An open β-sheet poses a double chemical problem for a binder. Its face mixes aromatic, aliphatic and polar side chains that must be covered without leaving buried polar groups unpaired, while its edge offers backbone hydrogen bonds only to a chain that approaches with suitable geometry. The site considered here, made of strands and adjoining loops, belongs to a PEP-CTERM protein-sorting domain-containing protein from the Telluria group, and the binder is a nanobody. Every structure described, like every gain, loss or neutral effect, is a computational estimate rather than a measurement.

The target sequence is: MQATLIRTAFAAALLCSGAAQAGTIDTHAFTLDSAGDGPAADIALIGDDANRATFSLDGLMRHMHSSVDSAGVPSASTDSPAQAGYGIGVKSGYRITGLTISGTFSGSLAPADGGAAGNDIGLSFVAWPPGQVPLWSNYAHAVDLDGDHAFSVTLGTQALRGEFLLGVLGSATASADSALFHDDATDTDSWLGSAAQVRVGNLVLTVDVAPVPEPQAWLMLLGGMGALGAWRRRVSAARNASQQ

The starting nanobody is: QVQLQESGGGLVQAGGSLRLSCAASGNIFNIIIMGWYRQAPGKERELVASIIGRAFTIYADSVKGRFTISRDNAKNTVYLQMNSLKPEDTAVYYCAAIPYRAGYLNPYDASAYDYWGQGTQVTVSS

Co-folded model of the target and the binder:
């Protein structure tokens, strides 16, 4: 009988456990895990205080950047879609009281005379709580931005417990149409280029947290629910028997 | 303005498979939910499946375990993989979308969907 088989199985189990924990961020009130969306879901904890945690949404910032220049061609465009999913597990003794996403959209537009330039940037955010209740959503959006646009949007104030998903969907789009220039002296045409760009910076997720009320309040609540449950079972049993 | 175009419908034998595609174009980053509805002759339009990003899926009870909704990261395209098809699955299948919105959403409410495709026929023969 070979002792080597037992040691091999033990080592394999440890390696699987280590790999399964990669990418989990642990705060005092909840865990956060990137739910398999690759580099766009890259996220960093930047603060973990008594009543809030803050995260930099680094992957979304890197992917939501579009820039075009149409010089030499009639037009150019690009878009930079990004999406990220985060699994959130709220620890016993806590609740989440707010989810806020803030940032700054920045863009520029440089149309040629007779050309055009445009941009469009937006983020949509969804919290998917347990059960089949309606989803919570919000968004931020800017069109044809030439400058900065700060935003701060909250997904709701209802307390969240247990496990849920936070989804963020976004895109940064830029387009440029050249102006046609005809040089009469050389009898040639050329495309005078337009340019556009748009991006998001300082993209932060803020998670507000609070402790669950004192145990004495819970004991009173549980006692009341227990009494109602017992009463309902007795009423339901009596109704079923009378219907027979 | 968003345009939705379905493809991939057709005739298939019972027990077979089809994959439907829905390509979205226009102002597409404003779309928070995409999904599939179907309408059989003489029946009301019903939800088949919905997806938010890639992380949350909803299925009608009649298709759970047989149908899978998914989204292509690069193409703004949503797919419906339909396996173990039954004659009862015969219908026109519609792609639908809910634009961005503050507050809460109800994927089961057809009136919440602002954008609809033209539909693609799926016919499952015995």

Numbering runs sequentially along each chain and follows no antibody scheme. At the outset, the binder's CDR3 lies alongside target L135 and S137, forming hydrogen bonds through the backbone of R101, G103 and L105. In CDR2, I52 meets target V126, W128 and L135, while F29 and I32 of CDR1 rest on the sheet. Each round mutates the incumbent, the best design so far.

In round 1, predicted affinity following G103S + Y108K decreases, with the starting design as reference. Binder G103 had paired its backbone with target S137, whereas Y108, also in CDR3, had no stable partner. The variant cannot be placed reliably, so it is only an inference that a side chain at 103 disturbs the pairing.

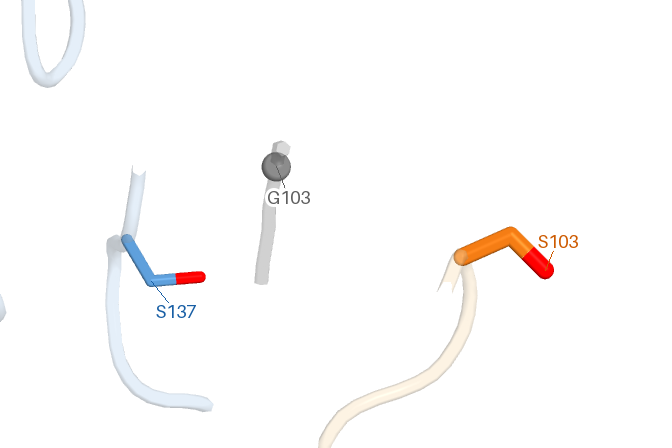
G103S beside target S137, with the variant laid onto the earlier pose, the old residue in gray, the new side chain in orange and the target in blue. Here and below, any dashes link polar atoms that lie close in one sampled model; a bond that most other predictions lack is treated as absent in the text.

Round 2 makes the change I52L + R101Y, and the computed outcome for binding is a decline. Binder I52 had occupied the hydrophobic patch of target V126, W128 and L135, and the R101 backbone had bonded to target S137. No dependable pose emerges to show which mutation is responsible.

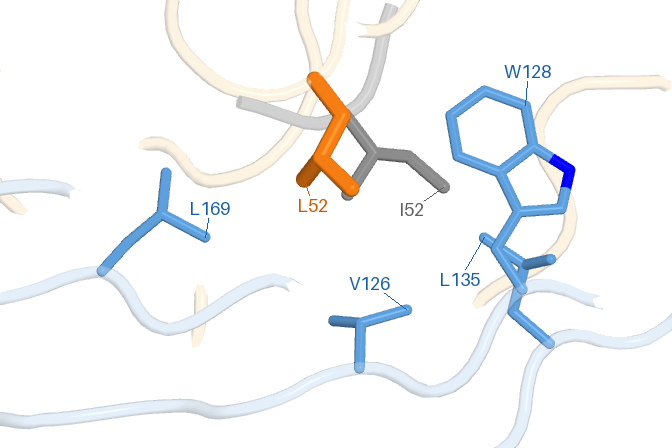
I52L among target V126, W128, L135 and L169.

Once Y100T + L105F is introduced in round 3, the modelled interaction weakens greatly. Binder Y100 had lain against target Y139, and L105 had paired with the backbone of target L135. Threonine offers less surface and phenylalanine may crowd the pairing, but the pose is too uncertain to confirm either explanation.

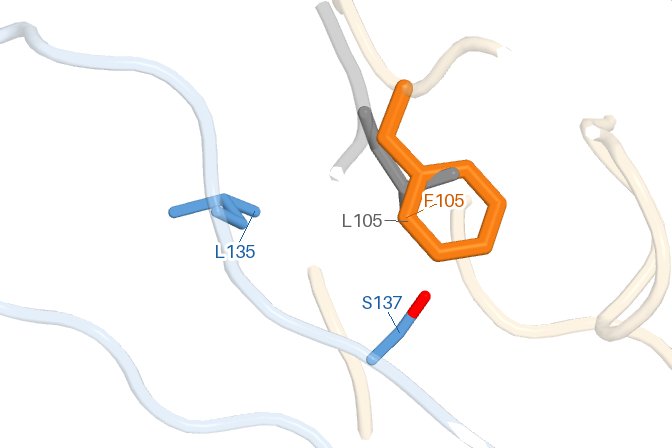
L105F beside target L135 and S137, with the variant laid onto the earlier pose.

Relative to the incumbent, still the starting design, A55F + Y100R in round 4 makes the nanobody a better predicted binder. R100 keeps the contact with target Y139 and adds H141, plausibly because its long chain and flat guanidinium group lie well against rings. In CDR2, where A55 had no steady partner, F55 only grazes target A35 and G36. Binder I32 and I52 both lose target V126. Neither mutation can be credited alone, and both are carried forward.

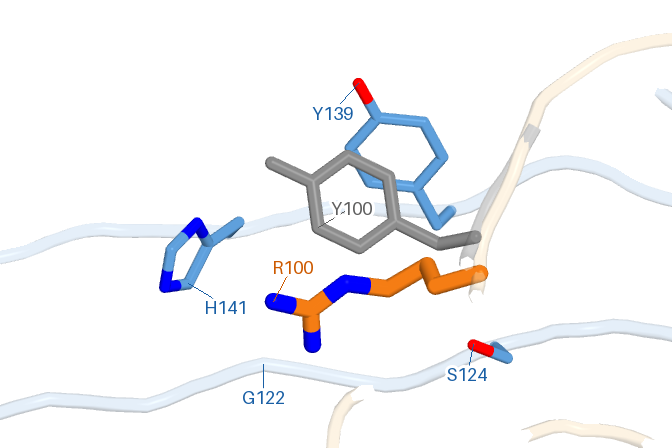
Y100R with target G122, S124, Y139 and H141.

Round 5 enters F56E + Y104D, with a predicted effect favorable for binding. Binder F56 had touched target G85 and L165; E56 instead lies against target W128 and P130 and hydrogen-bonds to W128 and the G131 backbone. Indole and backbone NH groups are natural partners for a carboxylate. Binder D104 retains target P134 but gives up the tyrosine's contact with W136. The pose shifts, bringing binder F55 onto target Q83 and A84 and returning I32 to target V126. This variant becomes the incumbent.

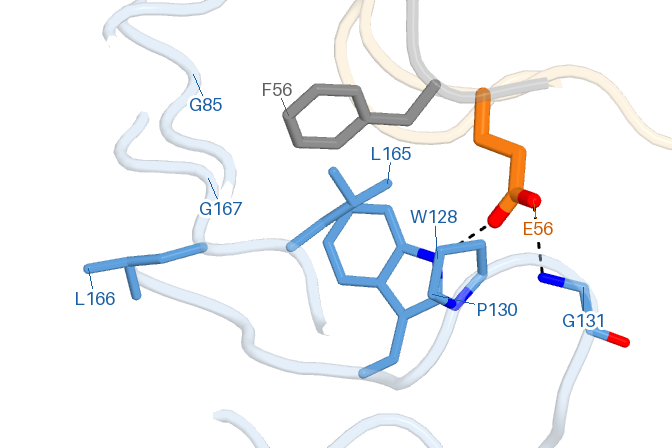
F56E with target G85, W128, P130, G131 and L165.

Next to this incumbent, the F29Y + G103T variant of round 6 is expected to bind far worse. Binder residue 29 moves from target S171 to D79 and P81. T103 keeps a hydrogen bond to target S137 but loses the backbone-to-backbone pairing that glycine made, which suggests that a β-branched residue fits poorly so near the strand.

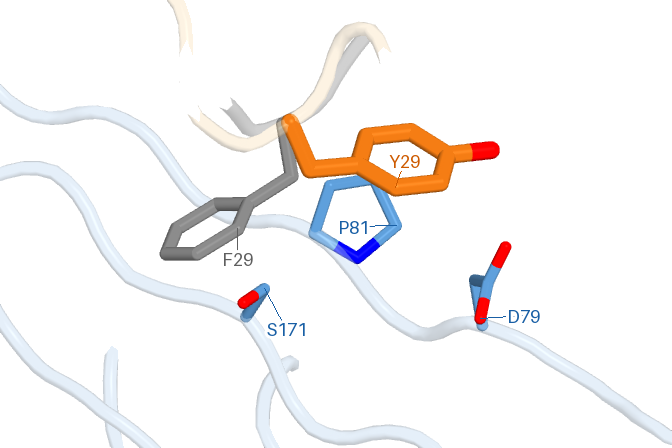
F29Y with target D79, P81 and S171, the old binder laid onto the new pose.

In round 7, computed affinity following F55Y + D104N falls sharply below the incumbent's. Binder F55 had been seated among target Q83, A84, G85, W128, G167 and L169, and D104 had touched target P134. A hydroxyl may be hard to accommodate in that largely nonpolar seat, although the variant has no trustworthy pose and also loses a charge.

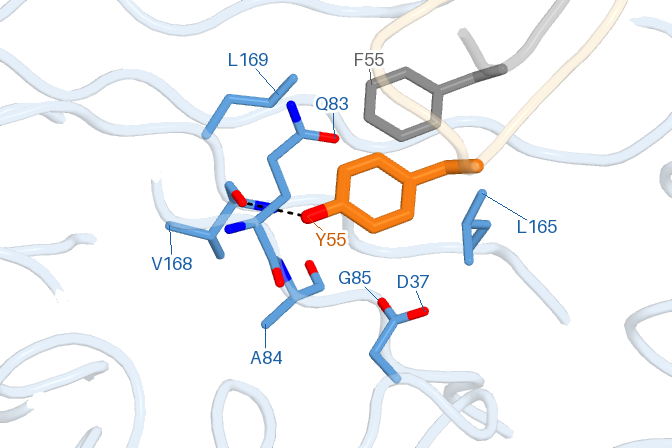
F55Y with target D37, Q83, A84, G85 and L169.

Round 8 changes CDR3 by A102E + L105I, and the predicted outcome is an improvement. Binder A102 had only brushed target S137 to Y139, whereas the longer E102 rests against N138. I105 preserves leucine's backbone pairing with target L135 and its contact with S137; isoleucine's preference for extended conformations may help. Binder I32 trades target S124 and V126 for L169, and G103 loses a hydrogen bond to target S137 while remaining paired with its backbone. Both mutations join the incumbent.

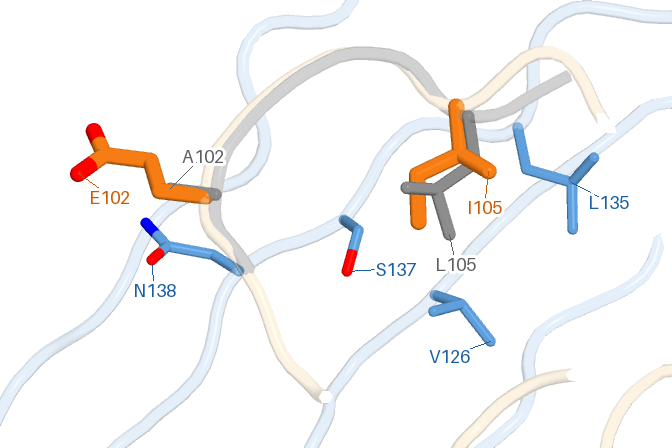
A102E + L105I with target V126, L135, S137 and N138.

Once I52L + A112D is introduced in round 9, the modelled interaction persists at about the same strength. L52 keeps target W128 and exchanges L135 for V126, while binder position 112 in CDR3 has no steady contact before or after. Binder E56 loses its bond to target W128, but I58 gains contact with that ring, so the changes may offset one another. The incumbent stays.

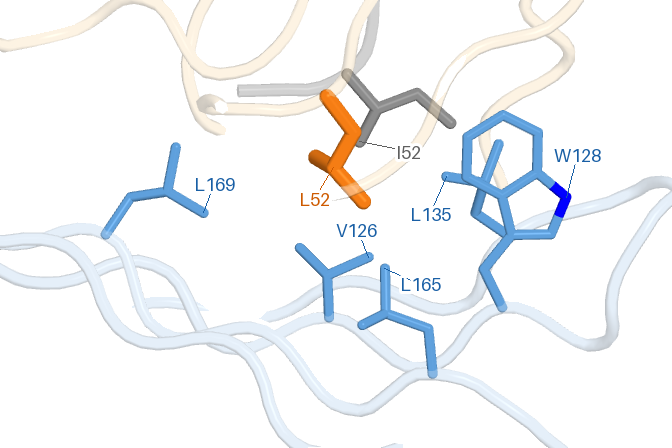
I52L with target V126, W128, L135, L165 and L169.

Relative to the incumbent, I32Y + D104F in round 10 yields a far poorer predicted binder. Y32 touches target S124 in place of L169, and F104 adds target W136 to P134. The pose shifts, and binder F29 loses target D79, P81 and S171. The larger rings seem to make their local contacts at the expense of CDR1's seating.

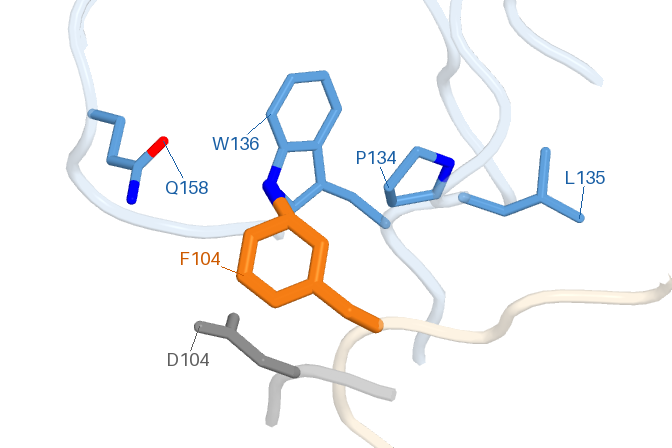
D104F with target P134, L135, W136 and Q158.

Round 11 enters I52L + P99R, with a computed effect roughly neutral for binding. L52 again swaps target L135 for V126, and neither proline nor arginine at CDR3 position 99 engages the target steadily. Binder N73, in the framework, gains a hydrogen bond to target Q83 as E56 loses its bond to target W128. Leucine thus appears tolerable at 52, but the incumbent is retained.

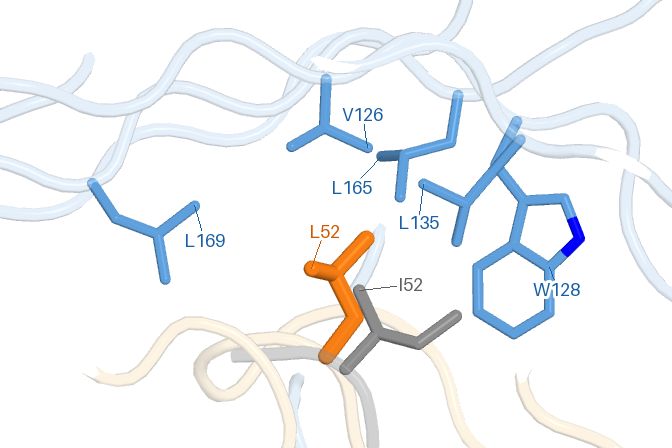
I52L amid target V126, W128, L135, L165 and L169.

Next to the incumbent, the R54D + F55A variant of round 12 is predicted to bind worse. In CDR2, R54 had formed a salt bridge with target D37; D54 still hydrogen-bonds to target Q83 but cannot replace that charge pairing. A55 vacates the phenylalanine's seat, and the pose shifts. Either loss could account for the decline.

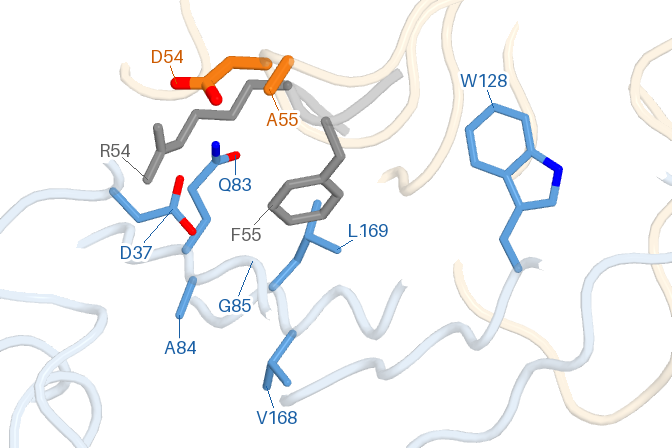
R54D + F55A with target D37, Q83, A84, G85, W128 and L169.

In round 13, expected affinity following F55M + E102G decreases against the incumbent. M55 retains target G85 and G167 and makes a backbone bond to target A3, but relinquishes Q83, A84, W128 and L169. G102 merely skims the strand where glutamate had rested on target N138. Reduced coverage at both positions is a plausible cause.

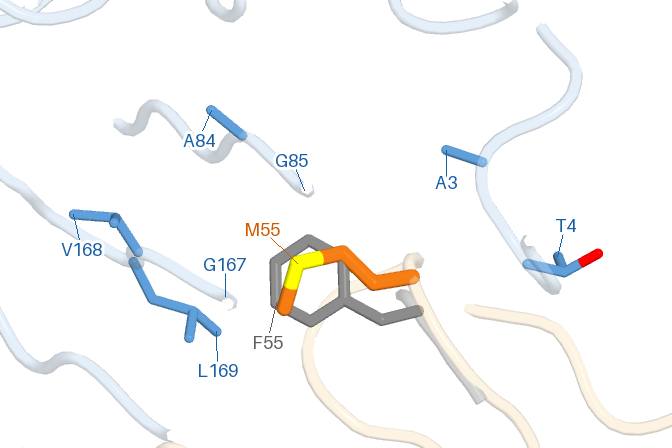
F55M with target A3, A84, G85, G167 and L169.

Round 14 makes the change I32F + F55Y, and the modelled outcome is a steep decline. F32 adds target S124 and V126 to L169, yet Y55 keeps only target Q83 from the phenylalanine's seat, and binder E56 loses target P130 and G131. As in round 7, tyrosine seems ill suited to position 55, though bulk at 32 may contribute.

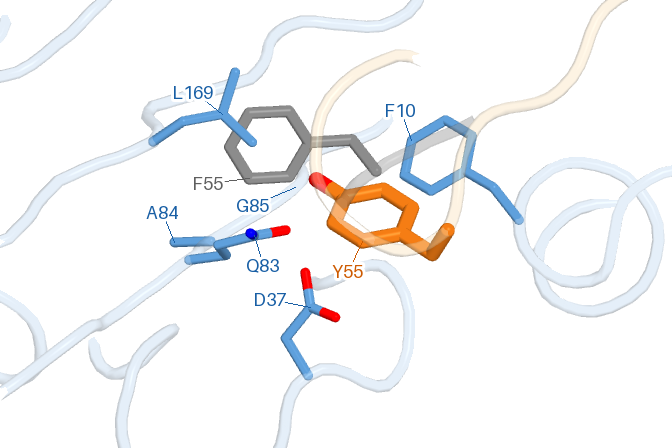
F55Y with target D37, Q83, A84, G85 and L169, the old binder laid onto the new pose.

Once R101L + G103V is introduced in round 15, the predicted interaction weakens greatly. Both binder positions lose their backbone bonds to target S137, and V103 makes only glancing contact with target L135. The pose shifts, carrying binder F29 toward target S124 and H141. This supports the inference that close approach to the strand requires glycine at 103.

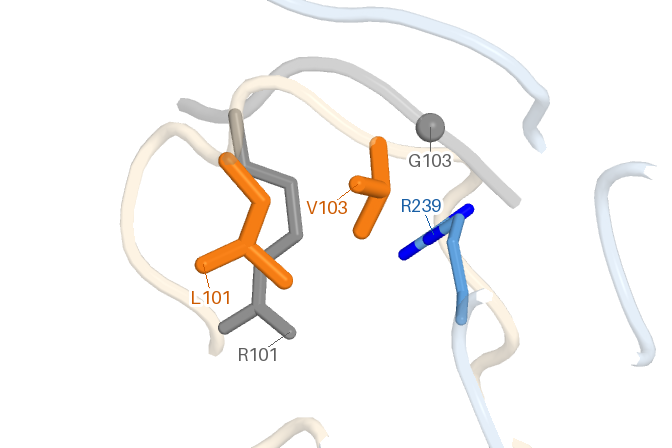
R101L + G103V with target R239, the old binder laid onto the new pose.

Relative to the incumbent, F55A + E56F in round 16 makes a far poorer binder by computed affinity. F56 contacts target A35, G85, W128 and L165 but lacks glutamate's hydrogen bonds, while A55 scarcely reaches target A35 in the shifted pose. Because this restores the starting CDR2, it shows the joint value of F55 and E56 in the models: a ring at 56 apparently cannot stand in for the pair.

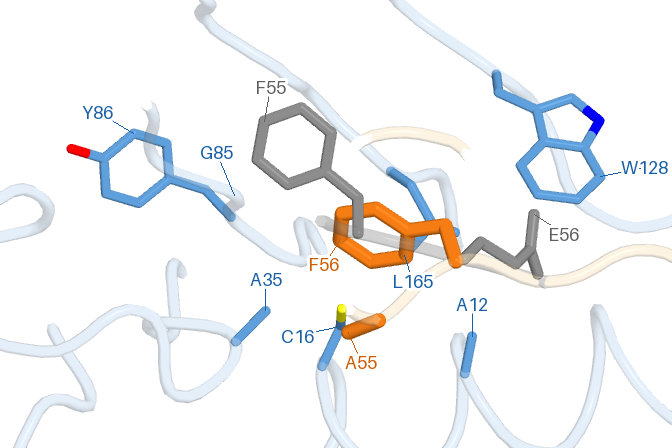
F55A + E56F with target A35, G85, W128 and L165, the old binder laid onto the new pose.

Round 17 enters R101L + D104Y, with a predicted effect unfavorable for binding. L101 keeps the backbone bond to target S137, which points toward valine as the reason for its loss in round 15. Y104 adds target W136 to P134, but the pose shifts, and binder I32, E56 and N106 lose target L169, P130 and V133, respectively. As in round 10, a ring at 104 accompanies losses elsewhere.

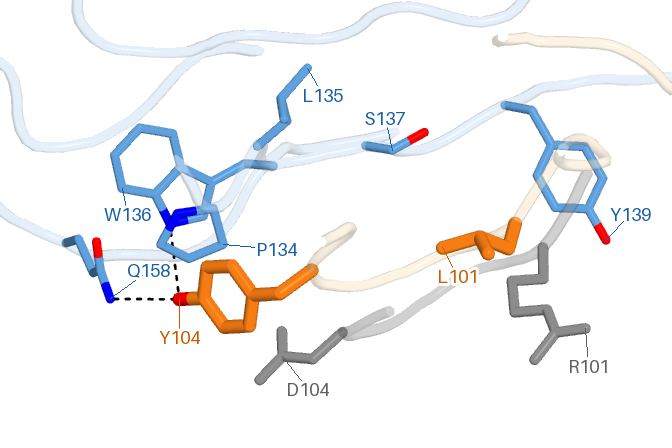
R101L + D104Y with target P134, W136, S137 and Y139.

The best design overall is the incumbent from round 8, which carries A55F + F56E + Y100R + A102E + Y104D + L105I. It is predicted to bind far better than the starting nanobody, and its interface is modelled with confidence.

Its sequence is: QVQLQESGGGLVQAGGSLRLSCAASGNIFNIIIMGWYRQAPGKERELVASIIGRFETIYADSVKGRFTISRDNAKNTVYLQMNSLKPEDTAVYYCAAIPRREGDINPYDASAYDYWGQGTQVTVSS

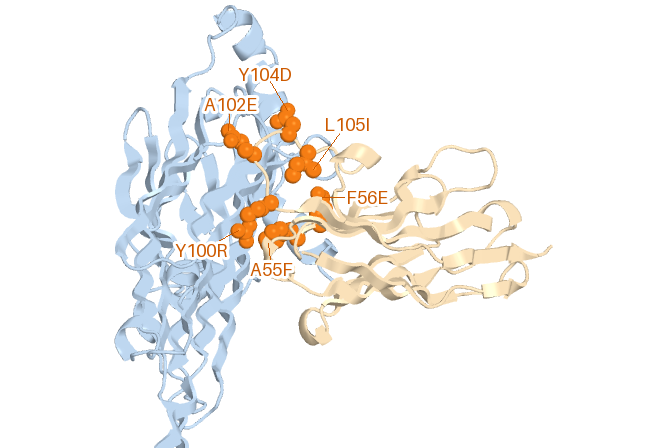
The whole final complex, with the target pale blue, the binder pale orange and the side chains that differ from the start as orange spheres.

The predictions favor a binder that covers the sheet with CDR2 and pairs along its edge with CDR3, although the paired mutations leave individual preferences as inferences. In CDR2 they favor arginine at 54 for target D37 and Q83, phenylalanine at 55 for the seat around target G85, G167 and L169, and glutamate at 56 for target W128 and G131. Either isoleucine or leucine serves at 52. In CDR3 they favor glycine at 103 and an aliphatic residue at 105 for backbone pairing with target S137 and L135, supported by arginine at 100 against target Y139 and H141, glutamate at 102 against N138, and aspartate at 104 beside P134. Binder residues 106 to 108 cover target V133, while F29 and I32 seat CDR1.

The same predictions argue against adding a side chain at binder position 103, replacing the ring at 55 or giving it a hydroxyl, reversing the charge at 54, and placing aromatics at 32 or 104. In these models, extra local contact from a larger side chain is a poor trade when it displaces the rest of the interface.